# Designing a nanobody against ribosomal protein bS6

The target was small ribosomal subunit protein bS6 from Bacillota: MRNYELLYIVKPTLDDEAREATLNKIKDIITSANGEVGEVDVWGSRKLAYPIQKFRDGVYTLVNFKADVDFPKELDRRLKIAEDVIRHVIVAQDEK

The starting nanobody, numbered sequentially along its chain, was: EVQLVESGGGLVQAGGSLRLSCVASGITIKNNLLAWYRQPPGNERDWVATIFGSFTDYADSVKGRFTVSRDNAKNTLYLQMNSLEPEDTATYYCWDLRIKIWGQGTLVTVSS

In silico complex, binder last:
């Protein structure tokens, strides 16, 4: 089990209920793979005044989780086809 | 009070190097998305580099010459700039996407 961070962005047009449903779906994907969901930090809406490559306007959420080393590849695959998720980044943390 | 303070700018000849620092206070930058931007004289701010955890990314114009990094113990973001060109002349800003805060900027002037 390793520690990971997921930063994902959803469409700015989603209402609160749809955003919560998306977060719960992501939590379920992690826990169904025997992962552990850690801290969830909803940053909220961001409108980028200046371009950043690979990042968009939208609602940003950070999810800390623990999972097996093979799982982030599956999470990445699931998020690429998720209708409401427009971008995501998964990074490994150093263990401490 | 939350602040980002850039330093390390100055006058340098083309081909030279500088390391910029951005010291954060009042927040922890470890889990944040951080970026360097630059504003050339008379122009808009342009994105330079981004860091989030181990993820880094760069504008095409600086790839291979600039390196973004951070030191979590010092709560500091860095930009190592090598092989500087006159076109790199700008005020450089750090920015934290999570808390939507800009620094005050540090001027870099590259002479030919």
């Amino acid at each position: 089990m390793r520690n990971y961070e997921l930063l994902y962005i959803v469409k700015p047009t989603l209402d609160d209920e749809a955003r919560e449903a998306t977060l719960n779906k992501i939590k379920d994907i992690i826990t169904s793979a025997n992962g552990e969901v850690g801290e969830v930090d909803v940053w909220g809406s961001r409108k980028l005044a200046y371009p950043i490559q690979k990042f968009r306007d939208g609602v940003y959420t950070l999810v800390n989780f623990k999972a097996d080393v093979d799982f982030p590849k599956e999470l990445d695959r699931r998020l690429k086809i998720a209708e409401d998720v427009i971008r995501h980044v998964i990074v490994a943390q150093d263990e401490k | 009070e939350v602040q980002l303070v850039e330093s390390g700018g100055g006058l340098v000849q083309a081909g030279g190097s500088l390391r910029l620092s951005c010291v954060a206070s009042g927040i922890t930058i470890k889990n944040n998305l951080l970026a360097w931007y630059r504003q050339p004289p008379g122009n808009e701010r342009d994105w330079v580099a981004t860091i989030f955890g181990s993820f880094t990314d760069y504008a095409d114009s600086v790839k291979g010459r600039f390196t973004v990094s951070r030191d979590n113990a010092k709560n500091t973001l860095y930009l190592q700039m090598n092989s500087l060109e006159p076109e790199d002349t700008a005020t450089y800003y750090c920015w934290d996407l999570r808390i939507k805060i800009w620094g005050q900027g540090t001027l870099v002037t590259v002479s030919s």

All structures and binding effects here were computed rather than measured, and may be mistaken.

## 1. Ser54 to Asp, Asp57 to Pro

Both swaps were in the binder's CDR2. Ser54 grazed the target's Val91, while Asp57 hydrogen-bonded to its Gln53 and formed a salt bridge with its Lys54.

The variant was predicted to bind better and became the current lead. Pro57 rested against Gln53, Asp54 stayed peripheral, and the binder's Asn31 gained contact with target Leu62. Proline may have stiffened the loop, but neither swap was tried alone.

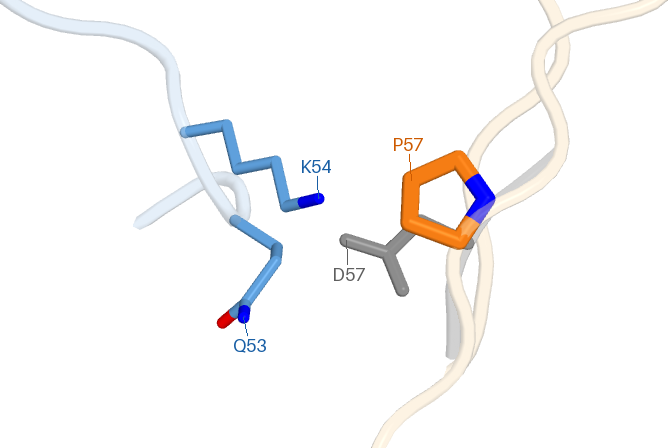
Asp57 to Pro near target Gln53 and Lys54, with the old side chain gray, the new one orange and target residues blue. Throughout, dashed lines are the polar contacts of just the one model drawn; the text follows the consensus of the predictions, so the two can differ.

## 2. Asn31 to Ser, Pro57 to Asp, Lys100 to Gln

Asn31 in CDR1 touched the target's Glu5 and Leu62, and Pro57 its Gln53. Lys100 in CDR3 lay against the target's Arg46, putting like charges together.

Predicted affinity increased, making this the current lead. The binder shifted: Ser31 hydrogen-bonded to Glu5, and the restored Asp57 found new target partners in Tyr50 and Arg87. Neutral Gln100 still touched Arg46, plausibly with less repulsion, though the credit could not be divided.

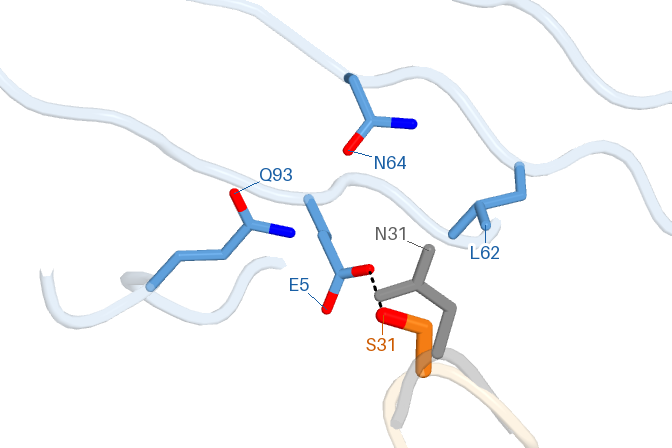
Asn31 to Ser, with target Glu5, Leu62, Asn64 and Gln93.

## 3. Leu97 to Ser, Gln100 to Lys

In CDR3, Leu97 nestled against the target's Trp43, Arg46 and Tyr60, and its backbone hydrogen-bonded to Arg46. Gln100 also touched Arg46.

This pair came out far behind in the prediction. The binder sat differently, with Ser97 skimming target Glu5 and Leu62, and Lys100 pairing with Glu39 and Asp41. Losing leucine's hydrophobic bulk probably helped dislodge the loop.

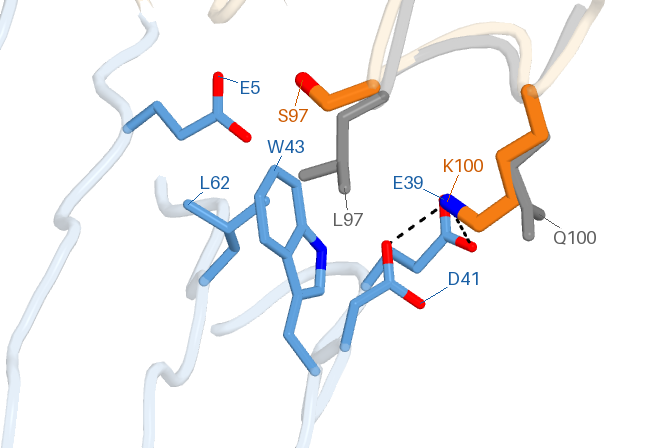
Leu97 to Ser and Gln100 to Lys, the old binder overlaid on the new pose, near target Glu39, Asp41 and Trp43.

## 4. Leu97 to Arg, Gln100 to Lys

The same binder residues changed, both of them neighbors of target Arg46.

The design was predicted to bind much worse. In an altered pose, Arg97 formed salt bridges with the target's Glu5 and Asp41, and Lys100 with Glu39. The added positive charges may have drawn CDR3 toward acidic residues, without making up for the original fit.

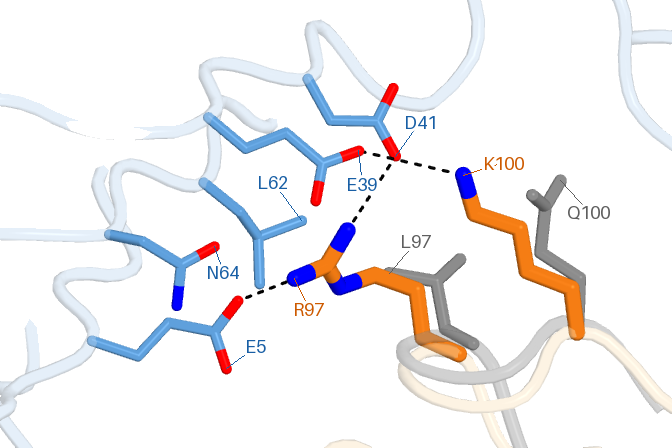
Leu97 to Arg and Gln100 to Lys, the old binder overlaid on the new pose, near target Glu5, Glu39 and Asp41.

## 5. Lys30 to Val, Leu97 to Glu, Arg98 to Lys

Lys30 in CDR1 brushed the target's Lys96, and Leu97 lay by its Trp43 and Tyr60. Arg98 in CDR3 formed a salt bridge with target Asp41, leaned on Trp43 and made a backbone hydrogen bond to Arg46.

Predicted affinity fell sharply. Val30 made no lasting contact, and Glu97 retained only Tyr60. Lys98 lost the Asp41 bridge, suggesting that positive charge alone could not replace arginine's reach and shape. The binder's Ser31 also lost its bond to Glu5.

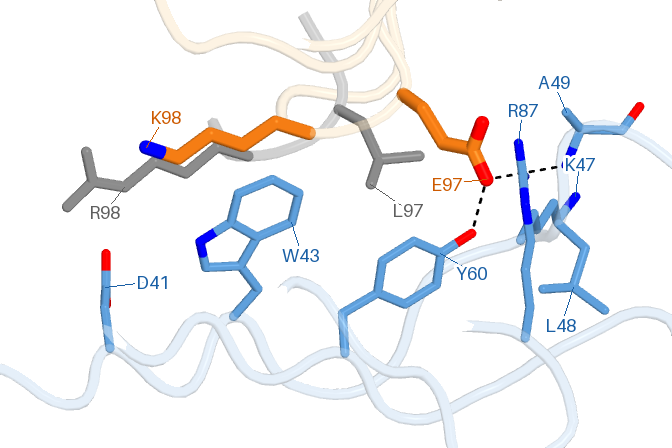
Leu97 to Glu and Arg98 to Lys, with target Asp41, Trp43 and Tyr60.

## 6. Phe55 to Asn, Arg98 to Ala

Phe55 in CDR2 covered the target's Val89, while Arg98 engaged its Asp41, Trp43 and Arg46.

The variant fell far behind in the prediction and could not be placed reliably. Removing a hydrophobic contact and a salt bridge together probably left too little support.

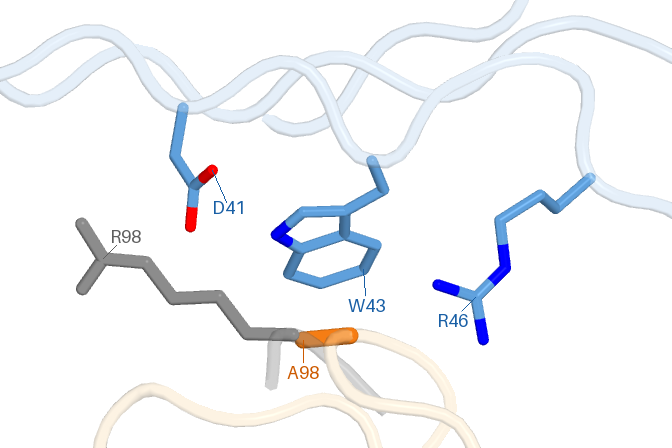
Arg98 to Ala, with target Asp41, Trp43 and Arg46.

## 7. Ser31 to Asn, Asp57 to Gly, Leu97 to Phe

Ser31 hydrogen-bonded to the target's Glu5, Asp57 held its Tyr50 and Arg87, and Leu97 met its Trp43, Arg46 and Tyr60.

Binding was predicted to be much worse. Asn31 touched Glu5 without the bond, and Gly57 had no steady partner. Phe97 kept the backbone bond but lay against target Lys47 and Ala49, perhaps too bulky for leucine's place.

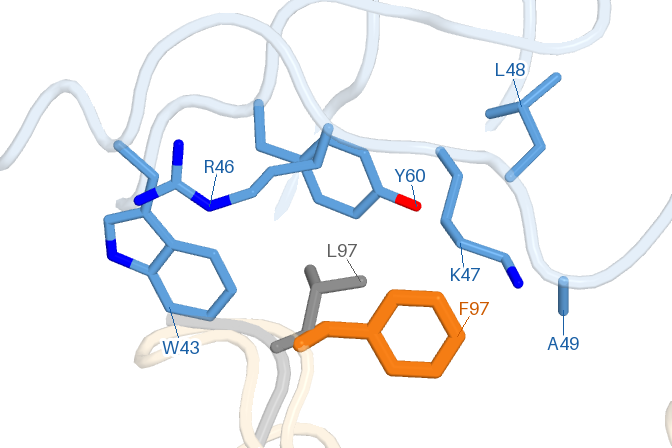
Leu97 to Phe, with target Trp43, Lys47, Ala49 and Tyr60.

## 8. Phe52 to Ala, Gly53 to Phe

Phe52 in CDR2 spanned the target's Glu5, Leu7, Leu62, Val89 and Val91, a mostly hydrophobic patch on the strands. Gly53 only grazed Val91.

Predicted affinity dropped steeply, and the model found no convincing arrangement. Alanine would leave the patch uncovered, and a ring one position along apparently could not substitute.

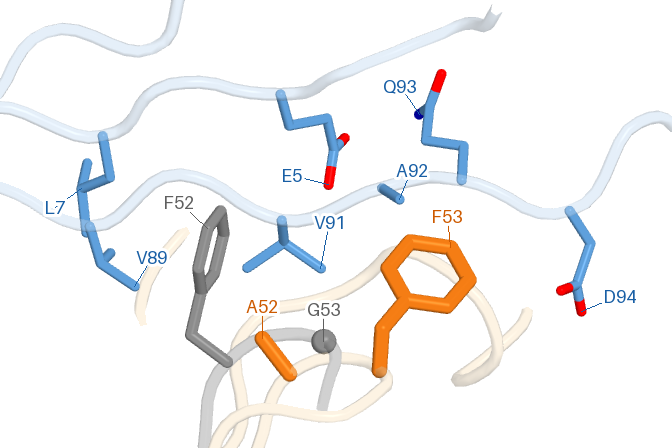
Phe52 to Ala and Gly53 to Phe, with target Leu7, Val89 and Val91.

## 9. Leu33 to Trp, Arg98 to Asn

Leu33 in CDR1 sat against the target's Leu7 and Trp43. Arg98 shared Trp43 and paired with target Asp41.

These swaps came out far behind in the prediction, with the binder's position uncertain. Asparagine cannot form a salt bridge, and tryptophan may have crowded the site.

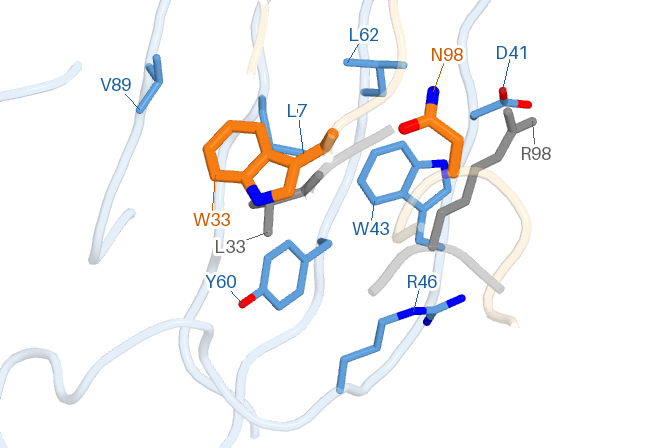
Leu33 to Trp and Arg98 to Asn, with target Leu7, Asp41 and Trp43.

## 10. Ser31 to Asn, Asn32 to Lys, Leu97 to Ser

Ser31 bonded to the target's Glu5. Its Trp43 had slight contact with Asn32 and closer contact with Leu97.

The variant was predicted to bind far worse. The binder took another pose, with Asn31 and Lys32 hydrogen-bonding to target Gln93, and Ser97 keeping only Trp43. As in step 3, serine at 97 accompanied a changed pose, suggesting that leucine helped position the binder.

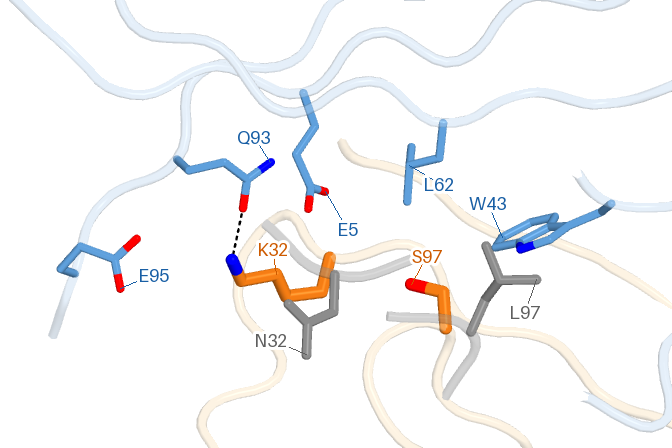
Leu97 to Ser and Asn32 to Lys, the old binder overlaid on the new pose, near target Trp43 and Gln93.

## 11. Leu33 to Tyr, Leu97 to Trp

Both leucines touched the target's Trp43. Leu33 also reached its Leu7, and Leu97 its Arg46 and Tyr60.

Predicted affinity decreased greatly. Yet Tyr33 added contact with Tyr60, and Trp97 hydrogen-bonded to Tyr60 and the target's Lys47 backbone, although it left Trp43. The contacts did not readily explain so large a loss.

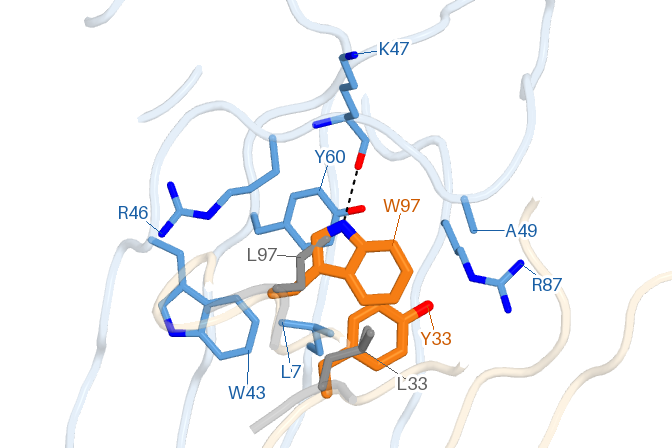
Leu97 to Trp and Leu33 to Tyr, with target Leu7, Trp43, Lys47 and Tyr60.

## 12. Ser31 to Asn, Leu97 to Glu

This step replaced the serine bonded to target Glu5 and the leucine beside target Trp43, Arg46 and Tyr60.

The prediction put it far behind the current lead. Asn31 hardly reached Glu5, and Glu97 hydrogen-bonded to the target's Ala49 and Tyr60, leaving Trp43 and Arg46. Binder Phe52 lost some packing and Asp57 lost its salt bridge, so the disturbance apparently spread to CDR2.

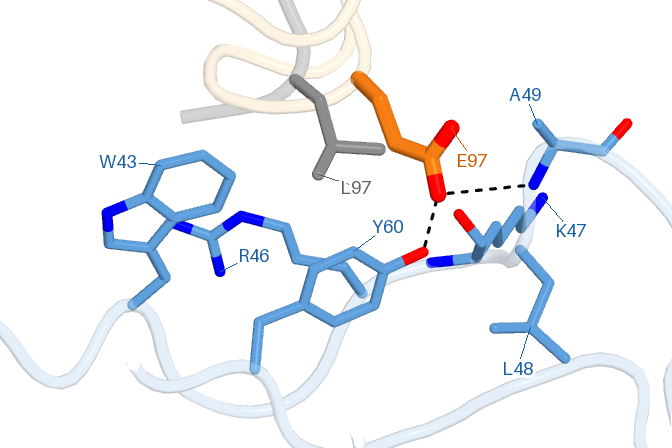
Leu97 to Glu, with target Trp43, Arg46, Ala49 and Tyr60.

## 13. Asp54 to Ile, Leu97 to Asp

Asp54 lightly touched the target's Val91, whereas Leu97 was tucked against its Trp43 and Tyr60.

Much worse binding was predicted, with no dependable pose. A short, charged side chain beside those rings seemed the likelier cause, though Ile54 could have contributed.

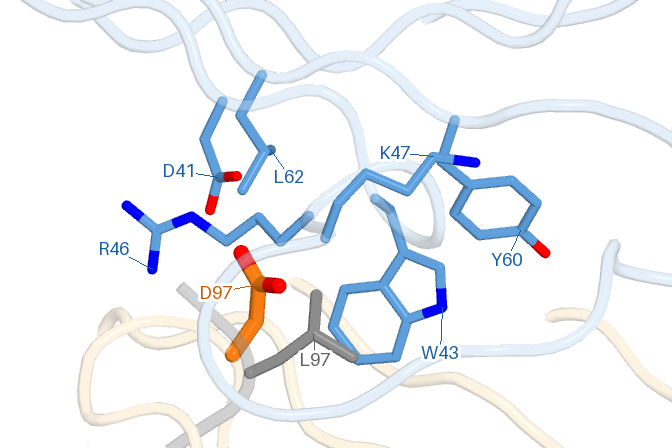
Leu97 to Asp, with target Trp43, Arg46 and Tyr60.

## 14. Phe52 to Leu, Arg98 to Tyr, Gln100 to Trp

Phe52 covered the patch around target Leu7 and Val89, Arg98 paired with target Asp41, and Gln100 touched target Arg46.

The design trailed far behind in the prediction, and its placement was unresolved. Leucine would cover less surface and tyrosine lacks arginine's charge, but no one swap could be blamed.

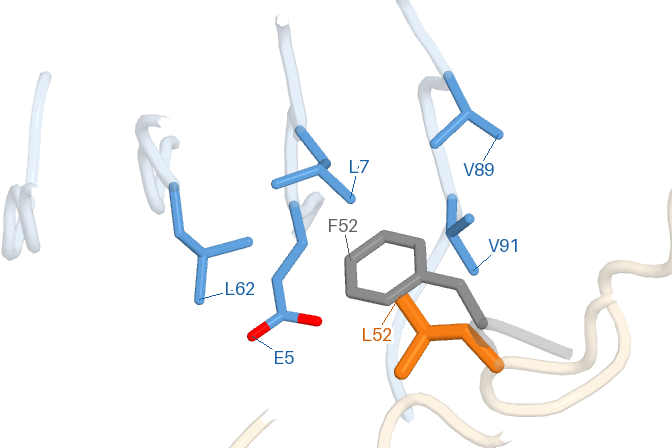
Phe52 to Leu, with target Glu5, Leu7, Leu62, Val89 and Val91.

## 15. Gly53 to Trp, Arg98 to Phe

Gly53 skimmed the target's Val91, and Arg98 lay along its Trp43 while pairing with Asp41.

Predicted affinity declined heavily, and no trustworthy complex emerged. Phenylalanine could not supply the salt bridge, and, as in step 8, a large ring may not have fitted at 53.

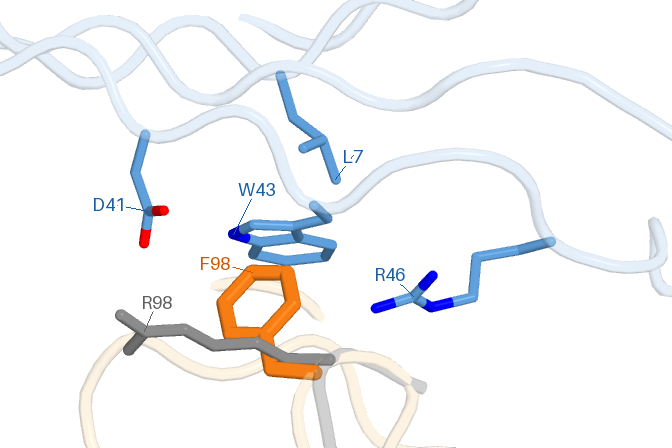
Arg98 to Phe, overlaid on the earlier design's pose, with target Asp41, Trp43 and Arg46.

## 16. Leu97 to Gln, Arg98 to Tyr

These neighbors both touched the target's Trp43 and made backbone hydrogen bonds to its Arg46.

The variant was predicted to bind far worse and had no clear docking position. Although the backbone could in principle still bond, it probably needed leucine's packing and arginine's charge to hold it there.

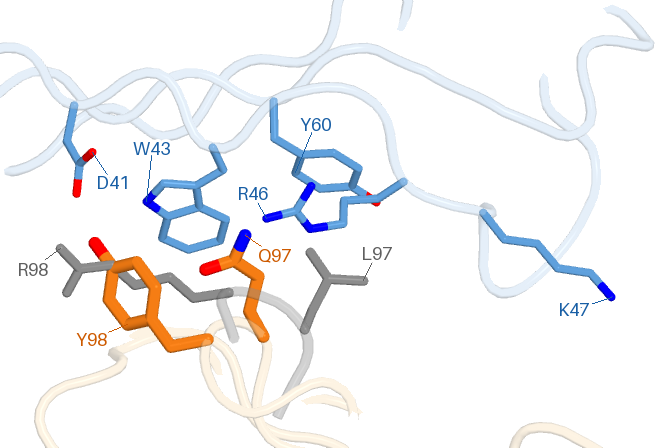
Leu97 to Gln and Arg98 to Tyr, overlaid on the earlier design's pose, with target Asp41, Trp43, Arg46 and Tyr60.

## 17. Asp57 to Glu, Ile99 to Val

Asp57 hydrogen-bonded to the target's Tyr50 and formed a salt bridge with its Arg87. Ile99 in CDR3 had no consistent target contact.

This pair came out ahead in the prediction and became the current lead. Glu57 kept both interactions and also rested against Tyr50, while Val99 remained without a partner. Glutamate's extra methylene plausibly improved the fit, though an indirect effect of Val99 remained possible.

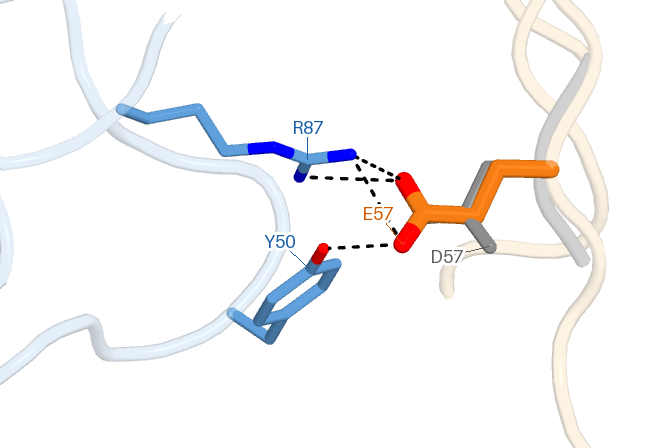
Asp57 to Glu, with target Tyr50 and Arg87.

## What the target wants from a binder

The best design came from step 17 and carried Ser31, Asp54, Glu57, Val99 and Gln100 as its changes. It had a confidently modelled interface and was predicted to bind far better than the start.

Its sequence was: EVQLVESGGGLVQAGGSLRLSCVASGITIKSNLLAWYRQPPGNERDWVATIFGDFTEYADSVKGRFTVSRDNAKNTLYLQMNSLEPEDTATYYCWDLRVQIWGQGTLVTVSS

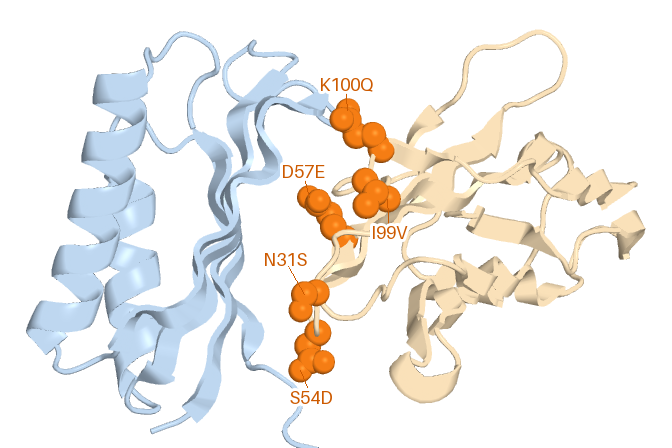
The final complex, target pale blue and binder pale orange, with side chains that differ from the start as orange spheres.

The predictions favored a hydrophobic center: binder Phe52 over the target's Leu7, Leu62, Val89 and Val91, flanked by Phe55 on Val89 and Leu33 on Leu7 and Trp43. In CDR3 they favored the medium-sized aliphatic Leu97 against target Trp43 and Tyr60, and Arg98 reaching Asp41, with both backbones bonded to Arg46.

Around that center, they favored a small hydroxyl at binder position 31 for target Glu5, an acid at 57 for Tyr50 and Arg87, and a neutral residue at 100 beside Arg46. The framework's Trp47 added packing against target Ala49 and Tyr50.

They argued against replacing binder Leu97 or Arg98, shrinking Phe52, or putting large rings at 33 or 53, even when new polar contacts appeared. Because every step combined swaps, these preferences remained inferences, best supported at 97 and 98.